Designing a minibinder against a MarR family regulator

The target, a MarR family transcriptional regulator from Bacillota: MKEGIPLSEFGLNEHLCFQLYQASRAMTRLYKEVLKPYQLTYPQYIVMVLLWEHDRLSFKEISKALHLKTGTLSPLLKRLEKDGWIRRKHNSNDDRMIEVYLSKKGIAYREEGILIPCETLKRLKYNQETYDFYLETAKKLSMHLHEIEKMP

The starting binder, 83 residues long: GKLLITAYFRVNGKESSFSAINPEDDIEEAEQFYDEFMRKAKERGLSEKEADKLIDAYLALMADDDDYDDDYDDYIFQKRRIQ

The site is rich in positive charge, with target K69, K78, R79, K82 and R88 facing acidic binder residues. Target P43, T72, P75 and L76 offer uncharged surface for packing. All structures and binding effects here come from computation, not measurement. Each design modifies the baseline, meaning the best design so far.

We begin with Y34Q+L59R+D70Q. Binder Y34 rests against target P75, K78 and R79, L59 covers target T72, P75 and L76, and D70 has no regular partner. Per the model, the combination probably impairs recognition severely. No reliable complex emerges, plausibly because polar side chains replace the hydrophobic cover over target P75.

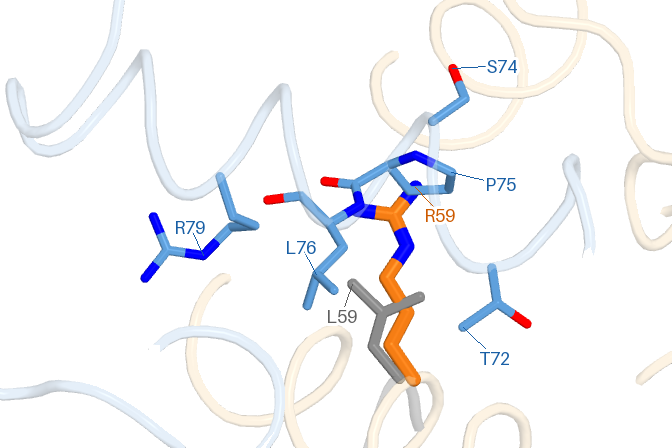
L59R, laid onto the earlier pose, with the old side chain gray, the new one orange, and target residues including T72, P75 and L76 blue. Each close-up shows one of several predicted models, with close polar atoms joined by dashes; some don't hold up in repeat predictions, and the text doesn't count them.

Y34R+E48D changes the same first-helix tyrosine and shortens E48, which forms a salt bridge from the second helix to target K82. What the pair does, basically, is sharply reduce predicted binding. The binder cannot be placed with confidence; arginine may be unwelcome beside target K78 and R79.

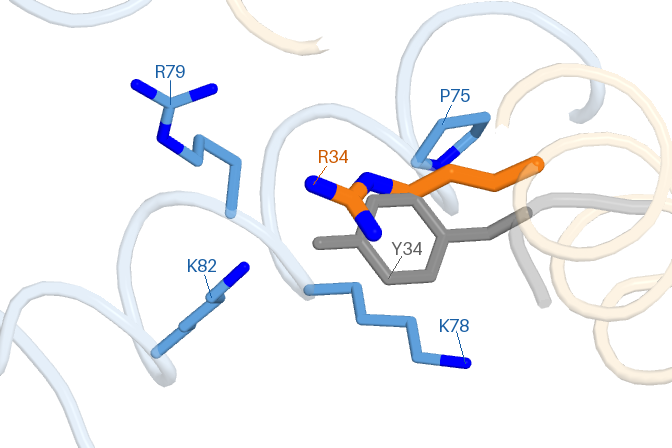
Y34R beside target P75, K78, R79 and K82.

K53A+D56K+A63D alters the second helix, where D56 touches target T41, Q44 and R79, A63 meets target P43, and K53 makes no lasting contact. This variant's predicted grip is far looser than before. Its placement is uncertain, but reversing a charge paired with target R79 and putting an acid against proline could both hurt.

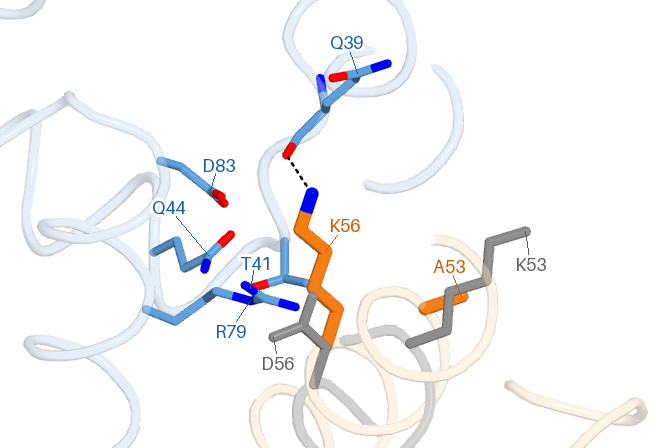
D56K and K53A near target T41, Q44 and R79.

In F33H+E48R+M62N, the original residues contact target P75, K82 and T72, respectively. Here's what the trio does to this binder: it greatly lowers predicted affinity. No dependable pose results. Reduced hydrophobic packing and charge repulsion are both possible causes.

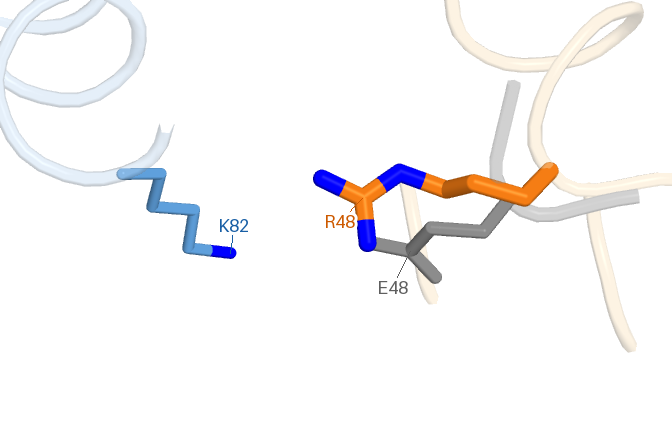
E48R with target K82.

E48K+D69Q again changes the partner of target K82, along with an unengaged loop residue. Per the model, this probably impairs recognition. Binder K48 holds no contact and D52 also loses its bridge to target K82, despite new contacts along the first helix. Repulsion between the lysines is a likely reason.

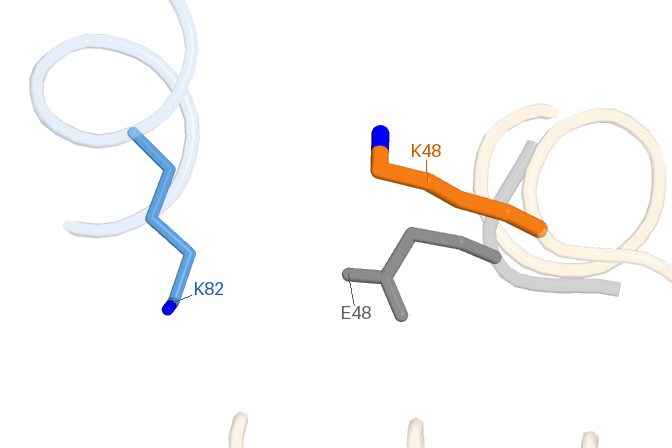
E48K with target K82.

Next comes E24Y+A30I. Loop residue E24 pairs with target K69 and makes backbone hydrogen bonds to target T70 and G71, while A30 just grazes the surface nearby. The predicted effect, basically, is much weaker binding. No convincing complex forms, perhaps because a salt bridge disappears or isoleucine needs too much room.

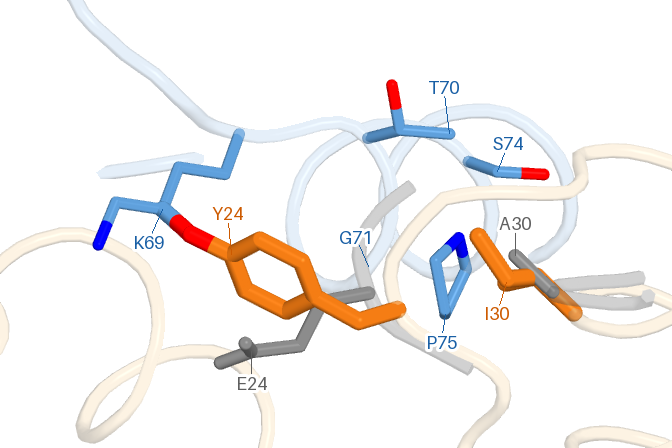
E24Y and A30I near target K69, T70, G71 and S74.

A63M+D66P changes a second-helix alanine lying against target P43 and a loop aspartate that skims target Y21. The variant's modelled grip is tighter than before, and it becomes the baseline. M63 reaches target P43, L68, T72 and L76, P66 meets target R25, T28 and R29, and binder D67 gains a salt bridge to target K32. Methionine plausibly fills a hydrophobic hollow while proline reshapes the loop, though their contributions cannot be separated.

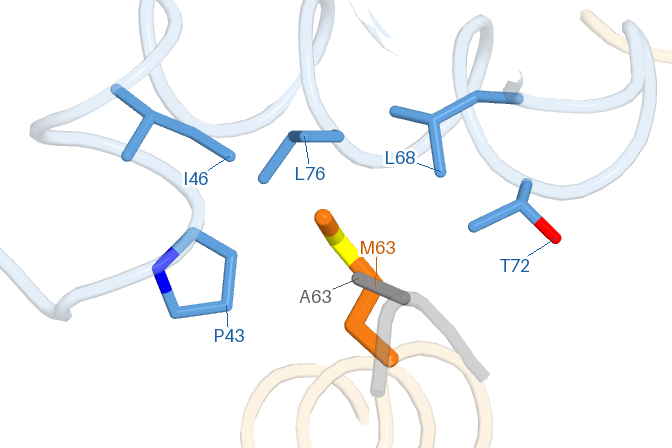
A63M among target P43, I46, L68, T72 and L76.

In D26E+D35N+D70E, D26 only brushes target T70, whereas D35 and D70 form salt bridges to target K78 and R29. Here's what these substitutions do: they lower computed affinity substantially. Both bridges vanish, suggesting that even conservative changes in charge or reach matter.

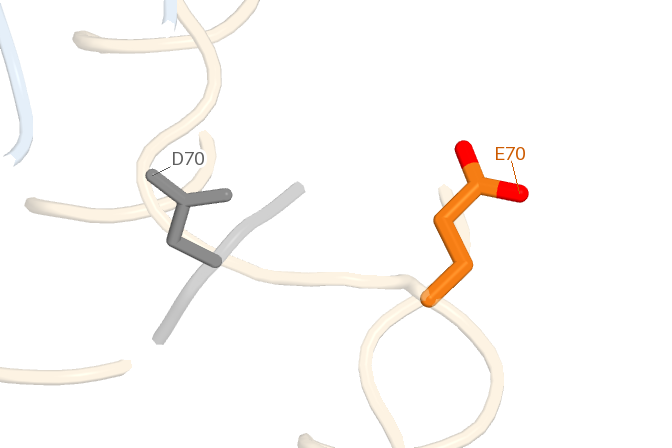
D70E, with the old binder laid onto the new pose and no target residue near enough to draw.

P23S+E31D+A60F involves a strand proline glancing off target G71, a glutamate bridging target K78 and R88, and an alanine now without a steady partner. Per the model, recognition probably suffers. S23 gains a backbone hydrogen bond to target G71, D31 bonds to target S74, and F60 lies against target T41, Y42 and P43. However, binder D65 and P66 lose contacts, so the ring may displace their loop.

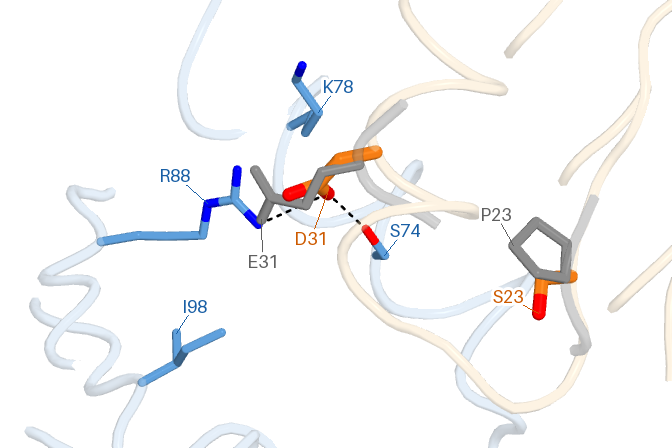
E31D and P23S with target S74, K78, R88 and I98.

D52R+P66A replaces an aspartate touching target R79 and K82, and the proline against target R25, T28 and R29. What this does, basically, is cut predicted binding heavily. The pose is unresolved, and placing arginine between positive target residues is one plausible cause.

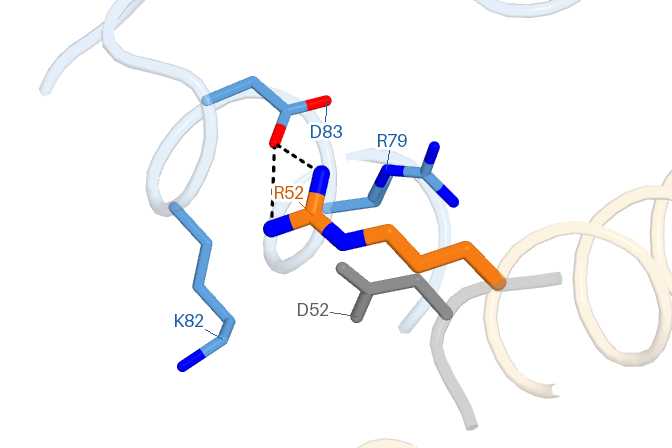
D52R near target R79, K82 and D83.

E31D+A60F revisits the partner of target K78 and R88 and the unengaged alanine, keeping P23. The expected grip is far looser than the baseline's. D31 again bonds to target S74, while F60 meets target T28 and P43 and binder M63, D65 and P66 each lose some packing. The same pair fares less badly with P23S, suggesting that serine helps in this setting.

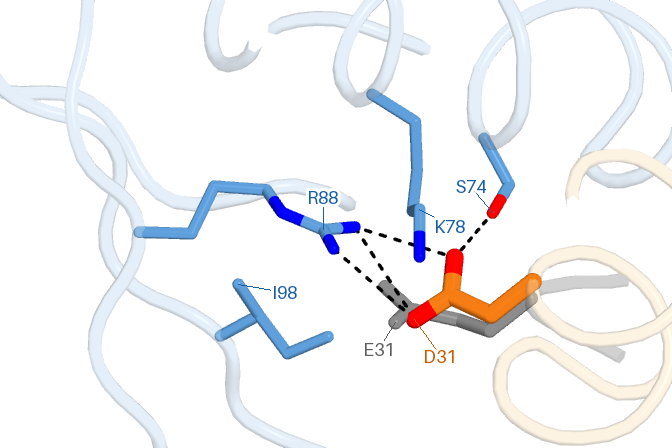
E31D with target S74, K78, R88 and I98.

In E24Q+D52E+R81K, E24 pairs with target K69, R81 sits near that same lysine, and D52 contacts target R79 and K82. Here's what the set does: it lowers predicted affinity considerably. E52 bridges both target R79 and K82, and K81 is unengaged, but Q24 keeps only faint contact with target K69, T70 and G71. Losing that anchor may outweigh the added bridge.

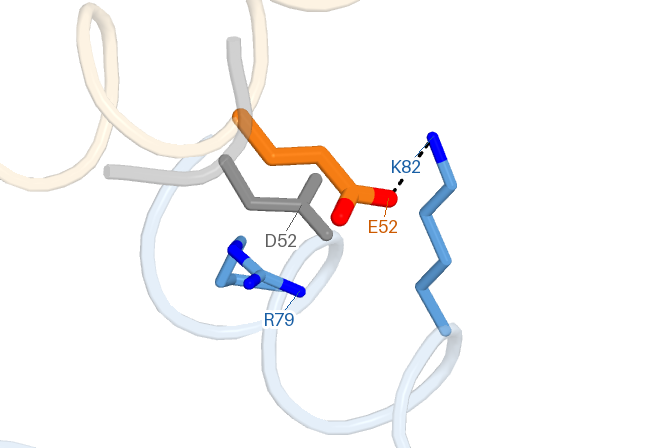
D52E with target R79 and K82.

A60F+D73A changes a helix residue and a loop residue, neither in steady contact. Per the model, it probably impairs recognition badly. F60 settles against target T41 and P43, A73 stays unengaged, and binder D65 again loses target P43. Every design containing F60 shares that loss, consistent with competition for space.

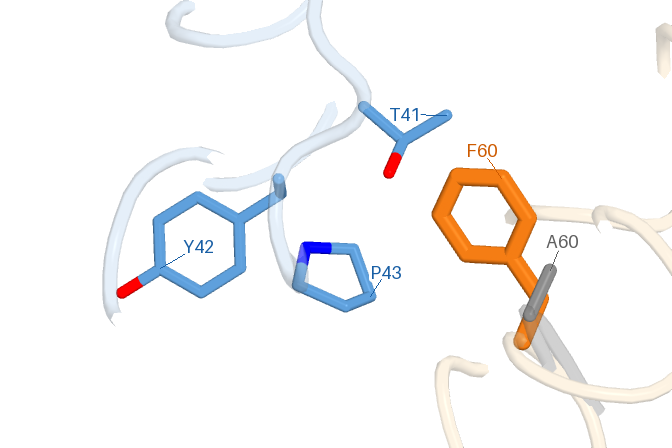
A60F beside target T41, Y42 and P43.

With A30W+D69N, the old alanine sits against target T70 and the aspartate bridges target R25. Basically, predicted binding falls steeply. No trustworthy pose remains. Tryptophan, like isoleucine earlier, may be too bulky here, although removing the acid could also contribute.

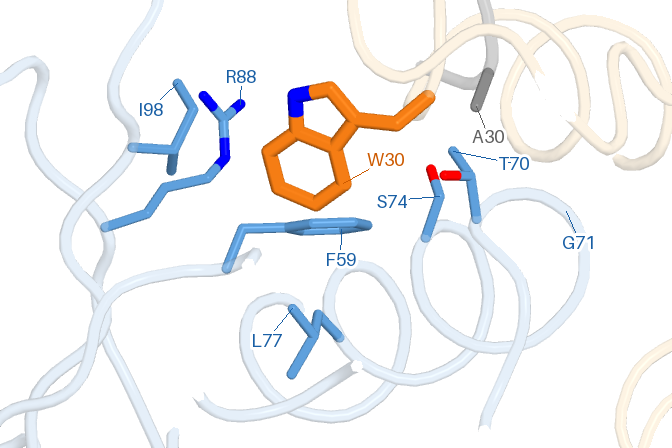
A30W among target F59, T70, S74 and L77.

P23S+E31D+D65L combines changes at the residues facing target G71 and target K78 and R88 with one at a loop aspartate against target P43. This variant's predicted grip is tighter than before, making it the baseline. S23 forms a backbone hydrogen bond to target G71, D31 bonds to target S74 while still bridging R88, and L65 covers target T28 and P43. Leucine probably suits that uncharged patch better than an acid, though it is never tested alone.

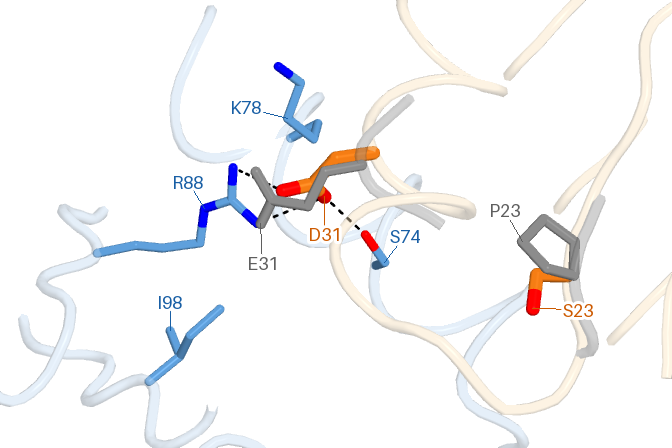
E31D and P23S near target S74, K78, R88 and I98.

Consider S23I+D67S+Y68D. S23 bonds to target G71, D67 engages target R25 and R29, and Y68 nestles among target T28, K32, T41 and Y42. Here's what the change does: it lowers modelled affinity. I23 scarcely reaches target G71, and S67 and D68 have no stable partners. The loop apparently needs aromatic packing as well as charge, though any of the substitutions could contribute.

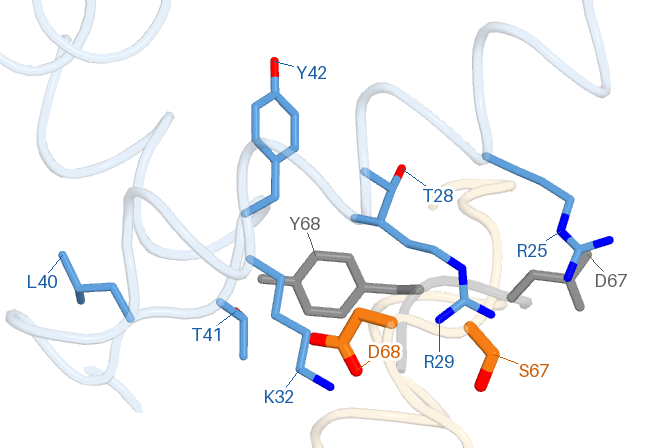
Y68D and D67S near target R25, R29, K32 and Y42.

The best design carries P23S+E31D+A63M+D65L+D66P and is predicted to bind far better than the start, with a confidently modelled interface: GKLLITAYFRVNGKESSFSAINSEDDIEEADQFYDEFMRKAKERGLSEKEADKLIDAYLALMMDLPDYDDDYDDYIFQKRRIQ

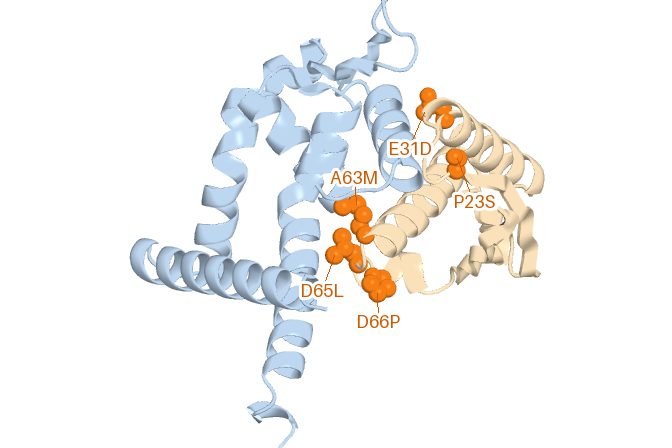
The final complex, with the target pale blue, the binder pale orange, and side chains that differ from the start as orange spheres.

The predictions favor a hydrophobic center: binder F33, Y34 and L59 over target P75, a long nonpolar M63 reaching target P43, I46 and L68, and L65 and aromatic Y68 near target T28. Along one edge, binder S23 and E24 make backbone hydrogen bonds to target G71 and T70.

Around this center they favor well-placed acids: binder E24 for target K69, D31 for R88, D35 for K78, E48 and D52 for K82, D56 for R79, and the loop's D67, D69 and D70 for R25, K32 and R29. Since substitutions come in groups, individual preferences remain inferences. With that caution, the predictions argue against positive charges at binder positions 34, 48, 52, 56 and 59, bulky side chains at 30 and 60, and polar replacements in the hydrophobic center.